A phenylalanine on a helix marks this binding site, which is otherwise built from strands and loops. It belongs to a DM13 domain-containing protein from a marine sediment metagenome, and the binder is a 66-residue miniprotein. All structures and effects on binding here come from computation, not experiment.

Target: MAREDLTLNAITTDGVVHTPVAAAADGNMFRNSGRLFLLVTNAHGSEARTLTFPTPSQIGGLDIEDPAVVVAAGTTMLIGPFRPLLFNQVSGDDIGRVYIDYNDAADLIVAMYQM

Starting binder: SYDAPYEFDLLVPPNTEFEIFHDGNKVATVTSDENGILKVPLAKNGLYTIKAGDKEKKLELKLFDQ

Folding the sequences together gives this model.
Amino acid sequence: MAREDLTLNAITTDGVVHTPVAAAADGNMFRNSGRLFLLVTNAHGSEARTLTFPTPSQIGGLDIEDPAVVVAAGTTMLIGPFRPLLFNQVSGDDIGRVYIDYNDAADLIVAMYQM
Amino acid sequence: SYDAPYEFDLLVPPNTEFEIFHDGNKVATVTSDENGILKVPLAKNGLYTIKAGDKEKKLELKLFDQ
């Protein structure tokens, strides 16, 4: 089991490259700059999906609850930004990455976008 | 006035005017450039509706830093 890495999609004046991918069943992750947003579409006809973004760091010695975002059926949502101090993994092979967990990855289409 | 700290680039038909609504209120009119890039100003959480003529797209915004 491993989270799959998402790569940044670029928009330029000469064209737009969107490489949306299916959300991975075991979660996704991305290298975070602090300026990134997740673009997510829930293509299901009636069921919502919940995305959770683990917060491994503590602020002032206090645990920060992992934010959860509900994406209603048939909607597209832009989520972010991800402050590195709050969201970046701080140890292991994924230092500098942010984790994305799904209650159900089915019918979710995701892309990373920098503003 | 509508100050937007974020701007989302959306690929649309080129040189086309769009009306931008936030939770039902018009907040901007923006024209796509020759490359089809529409710069959608985003300021507050909620539902954005991006309209051109009879066509519309919806985009929900969830800001973590508000």

The binder's sixth strand pairs with the target's backbone from Thr76 to Gly80. Just beyond that strand, binder Phe64 sits among target Phe53, Phe82 and the helical Phe87. From the first strand, binder Tyr6 and Phe8 reach toward target Met115. Every mutation below is in the binder, and each design is made from and compared with the incumbent, the best so far.

## The sixth strand

Is it worth putting phenylalanine in place of Leu61, arginine in place of Lys62 and asparagine in place of Asp65? Probably not; binding is predicted to fall sharply.

No reliable complex emerges. In the incumbent, Leu61 touches target Leu78, Asp65 touches target Pro81, and Lys62 makes backbone hydrogen bonds to target Leu78 and Gly80. Bulkier side chains may disturb that pairing.

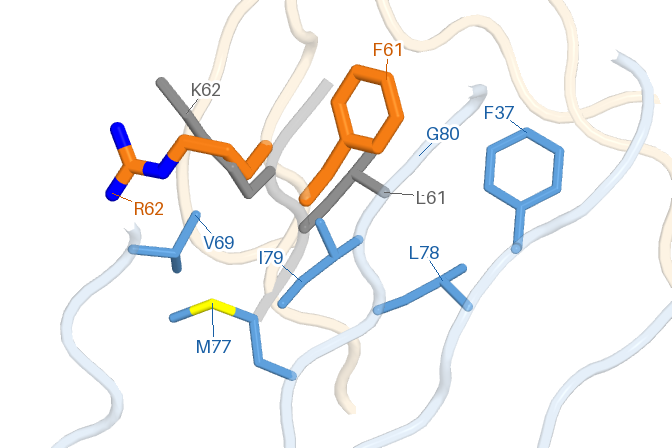
Arginine in place of Lys62 and phenylalanine in place of Leu61 near target Met77 to Gly80, with old side chains gray, new ones orange and target residues blue. Throughout, dashed lines are the polar contacts of just the one model drawn; the text counts only contacts that most of the models share.

## The first strand

Would proline in place of Asp9, with glutamate in place of Leu11, bind better or worse? Better, by prediction, and this becomes the incumbent.

Asp9 hydrogen-bonds to target Tyr113. Proline gives that up, keeps touching target Ile11 and adds Val16, while position 11 moves from target Val16 to His18. A nonpolar ring may suit these greasy neighbors better than a charge, though either mutation could supply the gain.

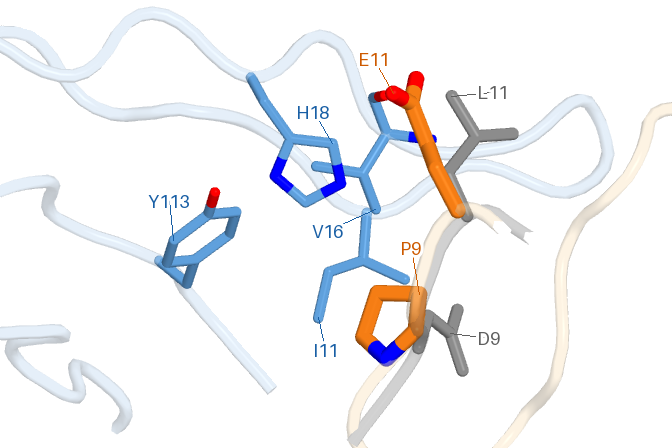
Proline in place of Asp9 and glutamate in place of Leu11, with target Ile11, Val16, His18 and Tyr113.

## Two glutamates

Would skipping leucine in place of Glu11 and glutamine in place of Glu60 mean missing a better binder? No, predicted binding is about the same, so the incumbent stays.

Leu11 loses the contact with target His18. Gln60 keeps the backbone bonds to target Thr76 and Leu78 and still lies against Met77. Neither negative charge seems essential, which hints that proline drove the previous gain.

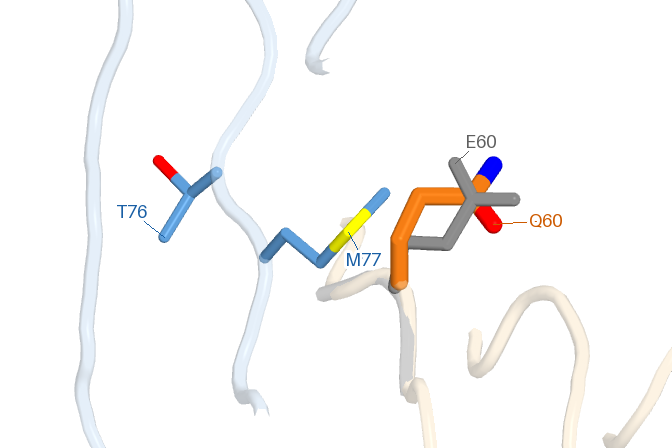
Glutamine in place of Glu60, beside target Thr76 and Met77.

## Positions 8, 59 and 65

Do tyrosine in place of Phe8, phenylalanine in place of Leu59 and valine in place of Asp65 hold the target more firmly? No, far less firmly in the model.

The binder finds no dependable placement. Phe8 normally nestles among target Leu39, Leu78, Tyr113 and Met115, where a hydroxyl could be costly to bury. Leu59 and Asp65, against target Thr76 and Pro81, might matter too.

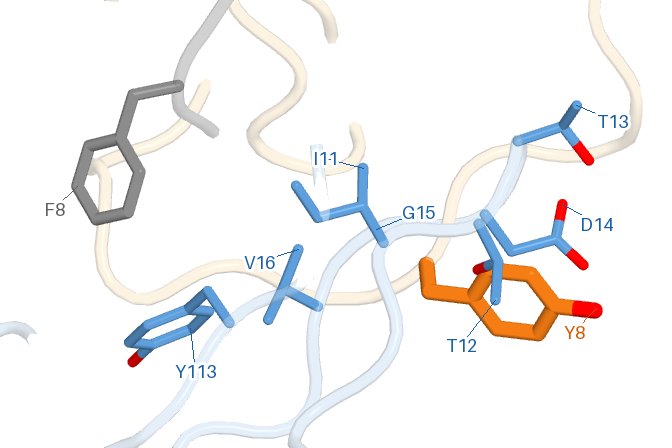
Tyrosine in place of Phe8, laid onto the earlier pose, with target Ile11 to Val16 and Tyr113.

## Positions 11 and 42

With arginine in place of Glu11 and tyrosine in place of Leu42, would binding stay the same? No, a large decrease is predicted.

The modelled complex becomes uncertain. Arginine reverses the charge beside target His18. Leu42 only grazes target Leu78 and Met115, so a large ring there may upset the binder's own packing.

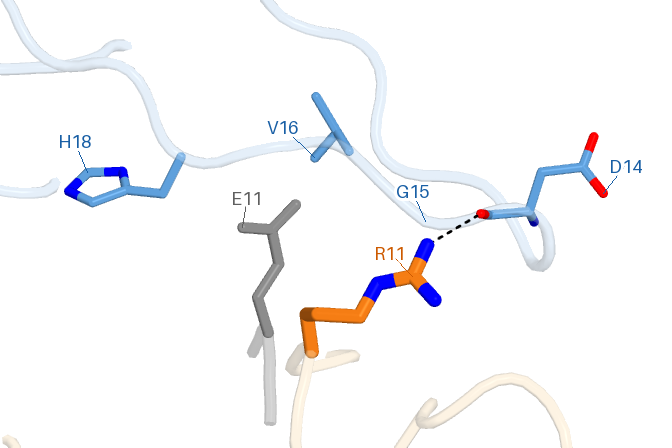
Arginine in place of Glu11, near target Asp14, Gly15, Val16 and His18.

## The end of the strand

Is tryptophan in place of Leu63, plus methionine in place of Phe64, worthwhile? Probably not; predicted binding falls.

Trp63 keeps target Phe37 and adds Pro81. Met64 retains all of phenylalanine's neighbors, including target Phe53, Phe82 and Phe87. Lost contacts therefore don't explain the decline, although a flexible chain may fill this aromatic pocket less snugly than a ring.

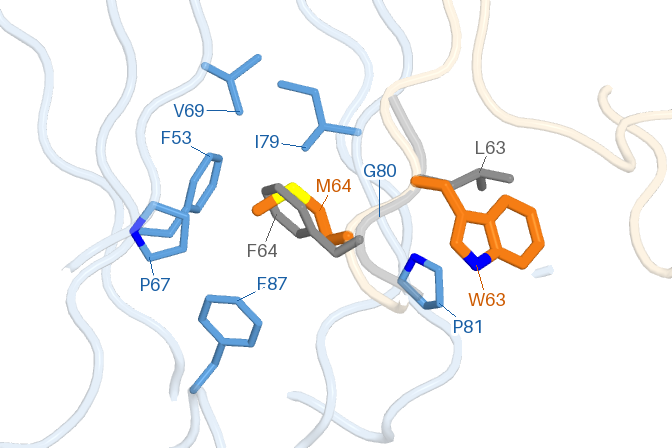
Methionine in place of Phe64 and tryptophan in place of Leu63, with target Phe53, Ile79, Pro81 and Phe87.

## Positions 5, 21 and 60

Is binding better or worse with lysine in place of Pro5, tyrosine in place of Phe21 and methionine in place of Glu60? Better, the model says, and all three are carried forward.

Positions 5 and 21 have no lasting hold on the target before or after. Met60 preserves the strand pairing and offers target Met77 a nonpolar partner, a plausible benefit. Binder Asn35 also gains a hydrogen bond to the backbone of target Thr13, so the credit cannot be assigned.

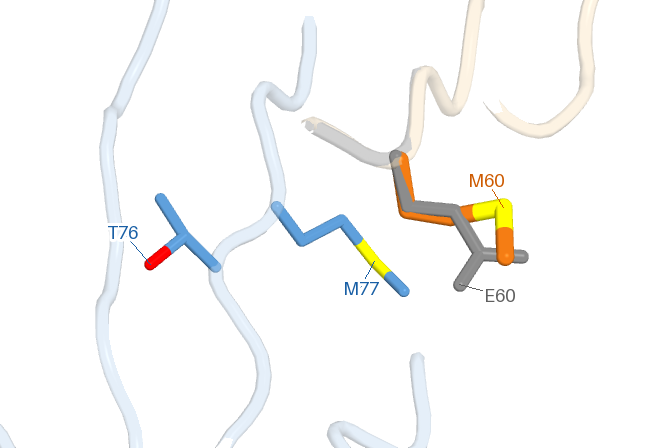
Methionine in place of Glu60, beside target Thr76 and Met77.

## Positions 42 and 64

Would passing over tyrosine in place of Leu42 and leucine in place of Phe64 cost us a better binder? No, computed binding declines steeply.

Tyr42 leans on target Leu78, and binder Asn35 gains a bond to the backbone of target Asp14. Leu64, however, loses target Phe53, Pro67, Val69 and Phe87. It seems too short to reach across the pocket, though Tyr42 has now appeared in two large losses.

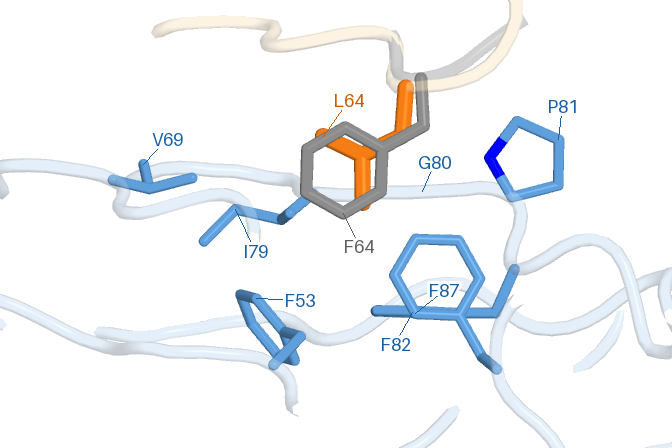
Leucine in place of Phe64, with target Phe53, Val69, Ile79, Phe82 and Phe87.

## Positions 6, 58 and 63

Do lysine in place of Tyr6, histidine in place of Lys58 and tryptophan in place of Leu63 tighten the grip? No, the predicted grip is much weaker.

The binder shifts. Lys6 abandons tyrosine's contacts with target Phe37, Pro81 and Met115, His58 loses a faint touch on target Thr76, and Trp63 leaves target Phe37 to brush Pro81. Even binder Phe8 lets go of target Leu39, Tyr113 and Met115. A charge is probably a poor substitute for a ring on this nonpolar patch.

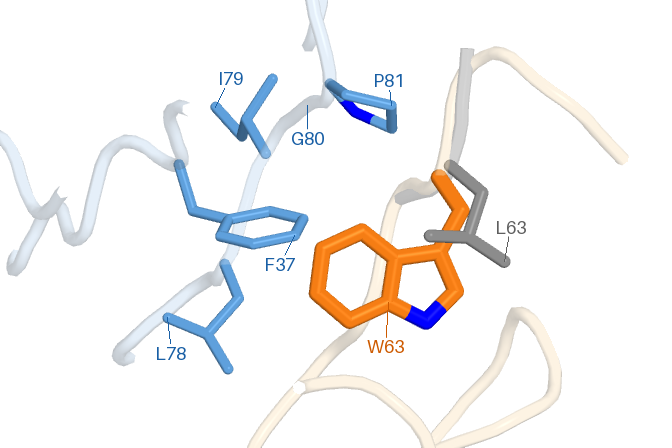
Tryptophan in place of Leu63, with target Phe37 and Leu78 to Pro81.

## Adjacent strand positions

If threonine in place of Lys62 and tyrosine in place of Leu63 were the only differences, would binding hold steady? No, it is expected to drop heavily.

No convincing pose remains. Lysine's long carbon chain lies along target Val69, Met77 and Ile79, a span threonine is unlikely to cover. Tyrosine may also fit poorly against target Phe37.

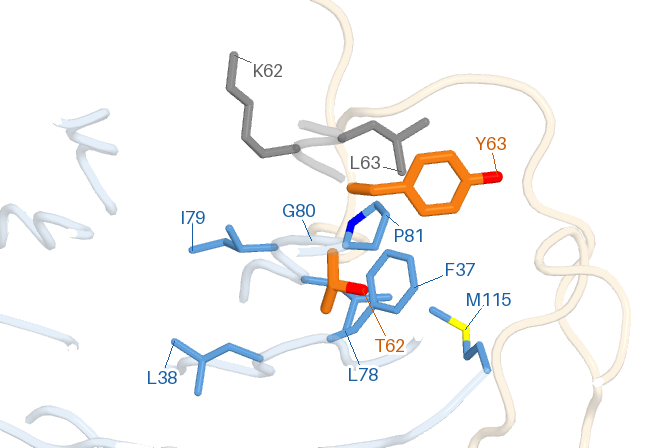
Threonine in place of Lys62 and tyrosine in place of Leu63, laid onto the earlier pose, with target Phe37 and Leu78 to Pro81.

## Positions 8, 59 and 62

Is anything gained from methionine in place of both Phe8 and Leu59, with tryptophan in place of Lys62? Probably not; a large loss is predicted.

The model cannot settle on a complex. Phe8 and Leu59 both rest on target Leu78 in the incumbent, and methionines may be too floppy to replace them. Tryptophan could crowd the space beside target Val69.

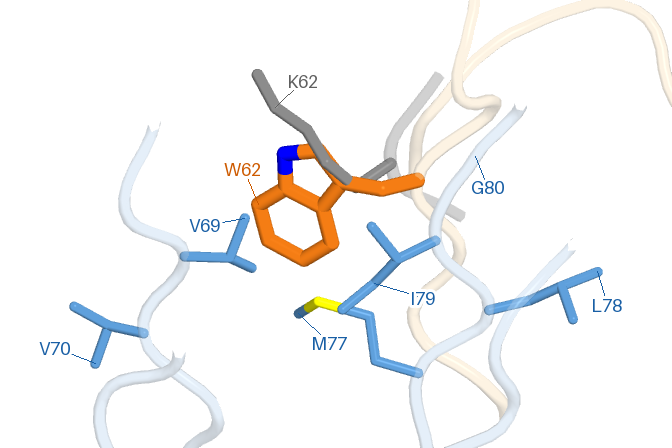
Tryptophan in place of Lys62, laid onto the earlier pose, with target Val69 and Met77 to Gly80.

## Positions 8, 62 and 64

Would tyrosine in place of Phe8, glutamate in place of Lys62 and leucine in place of Phe64 bind better or worse? Far worse, by prediction.

There is no trustworthy pose to inspect. Both phenylalanine pockets are altered at once, and glutamate brings a shorter, acidic chain to target Val69 and Ile79. Any of these could be responsible.

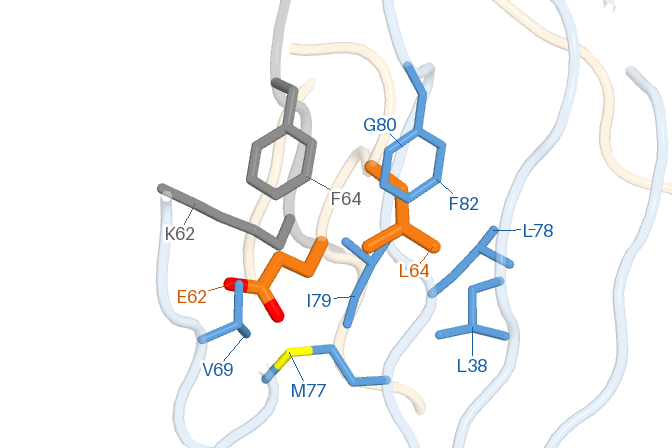
Leucine in place of Phe64 and glutamate in place of Lys62, laid onto the earlier pose, with target Val69, Met77 to Gly80 and Phe82.

## Positions 11, 35 and 61

Would omitting valine in place of Glu11, arginine in place of Asn35 and isoleucine in place of Leu61 mean overlooking an improvement? No, modelled binding is much poorer.

Position 11, by now clear of the target, stays clear. Arg35 bonds to the backbone of target Thr12 instead of Thr13, and Ile61 still touches target Leu78. These small shifts don't account for so large a loss.

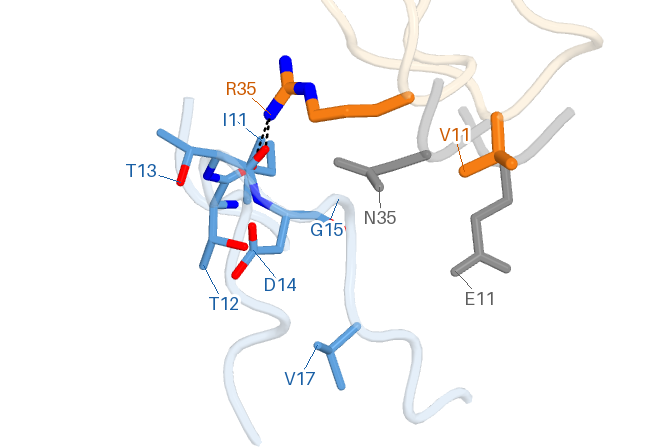
Arginine in place of Asn35 and valine in place of Glu11, with target Ile11 to Gly15 and Val17.

## Positions 6, 37 and 65

Is the target held more firmly with tryptophan in place of Tyr6, methionine in place of Ile37 and glutamate in place of Asp65? No, much less firmly, as computed.

Trp6 keeps target Phe37, Pro81 and Met115, Glu65 keeps target Pro81, and binder position 37 has no persistent contact either way. The contacts leave this result unexplained.

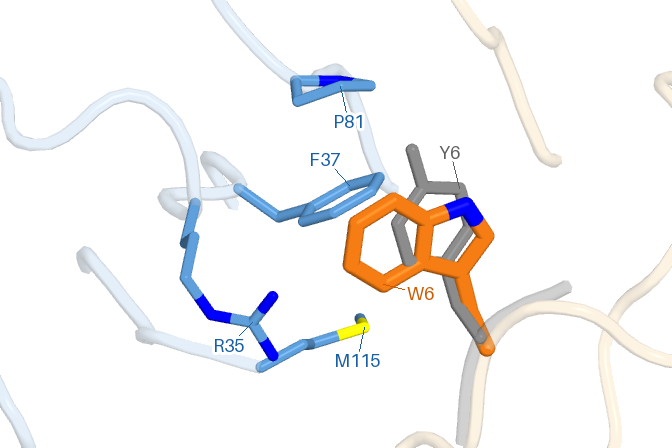
Tryptophan in place of Tyr6, with target Arg35, Phe37, Pro81 and Met115.

## Positions 63 and 65

Would isoleucine in place of Leu63 and asparagine in place of Asp65 leave binding unchanged? No, it is predicted to decrease.

Ile63 loses target Phe37 and only skims Gly80 and Pro81, while Asn65 moves from target Pro81 to Arg83. Isoleucine branches closer to the backbone, which may spoil the fit that leucine achieves.

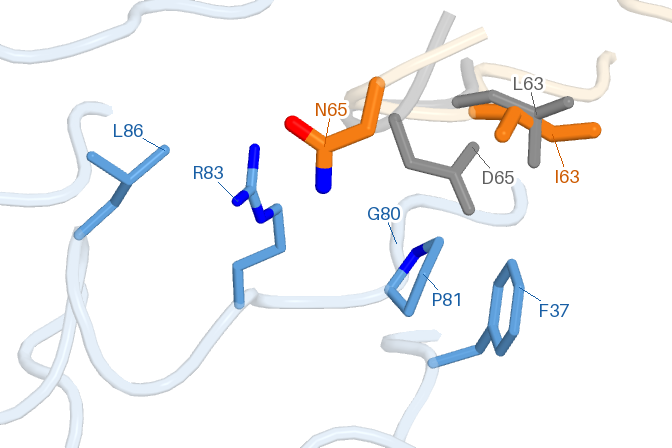
Isoleucine in place of Leu63 and asparagine in place of Asp65, with target Phe37, Gly80, Pro81 and Arg83.

## Positions 35 and 42

Is leucine in place of Asn35, with isoleucine in place of Leu42, worth having? Probably not; expected binding falls a long way.

The binder has no reliable position on the target. Leucine's side chain cannot make asparagine's hydrogen bond to target Thr13. Leu42 hardly meets target Leu78, yet every design changing it fares badly, suggesting a structural role.

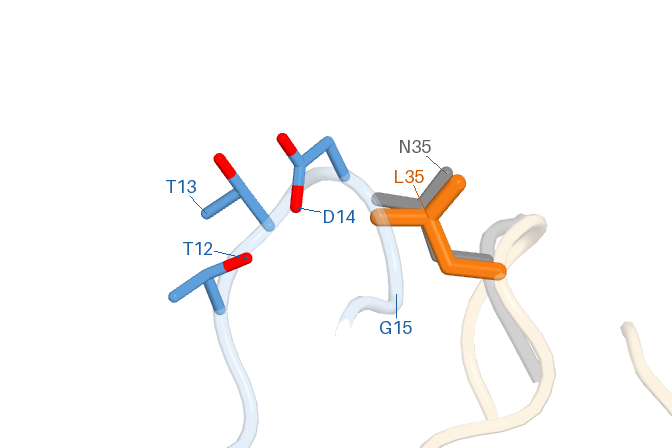
Leucine in place of Asn35, laid onto the earlier pose, with target Thr12 to Gly15.

## Positions 10 and 45

How would a design with methionine in place of Leu10 and serine in place of Asn45 compare with the incumbent? It is predicted to bind more tightly, and it takes over.

Neither position steadily touches the target before or after, and binder Lys62 even loses its contact with target Met77. The contacts offer no explanation; the effect may act through the binder's fold.

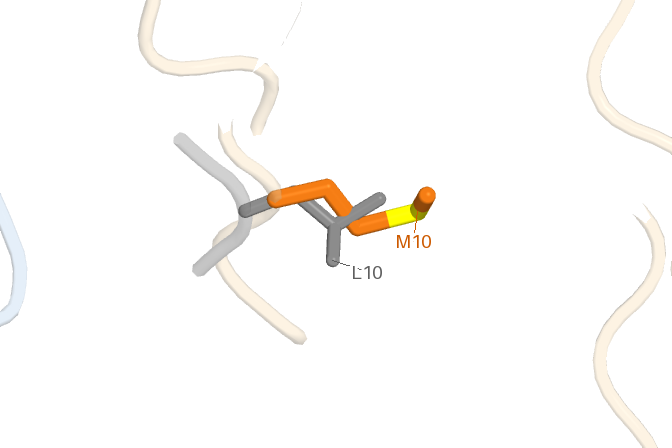
Methionine in place of Leu10, with no target residue close enough to draw.

## What the target wants

That last design is the best overall, predicted to bind far better than the start. It carries Lys5, Pro9, Met10, Glu11, Tyr21, Ser45 and Met60.

Final binder: SYDAKYEFPMEVPPNTEFEIYHDGNKVATVTSDENGILKVPLAKSGLYTIKAGDKEKKLMLKLFDQ

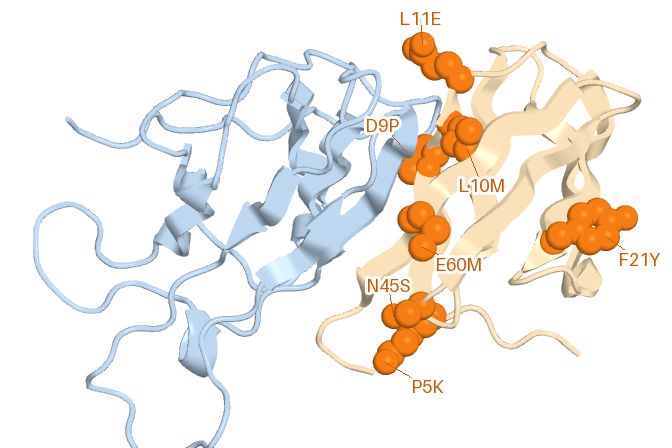
The final complex, with the target pale blue, the binder pale orange and side chains that differ from the start as orange spheres.

Mutations always came in groups, so advice on single positions is inferred. The predictions favor a binder strand paired with target Thr76, Leu78 and Gly80 through the backbone of positions 60 and 62. Along it, they favor leucines at 59, 61 and 63, a long, slender lysine at 62 and aspartate just beyond at 65. Position 60 is more tolerant, with methionine in the best design.

They also favor three aromatic anchors on the binder: Phe64 in the pocket of target Phe53, Phe82 and Phe87; Phe8 against target Leu39, Leu78, Tyr113 and Met115; and Tyr6 against target Phe37, Pro81 and Met115.

The predictions argue against swapping those rings, even for similar ones, and against altering binder Asn35, Leu42 or the stretch from 61 to 65. Predicted gains come from leaving that core intact and changing its margins and positions away from the target.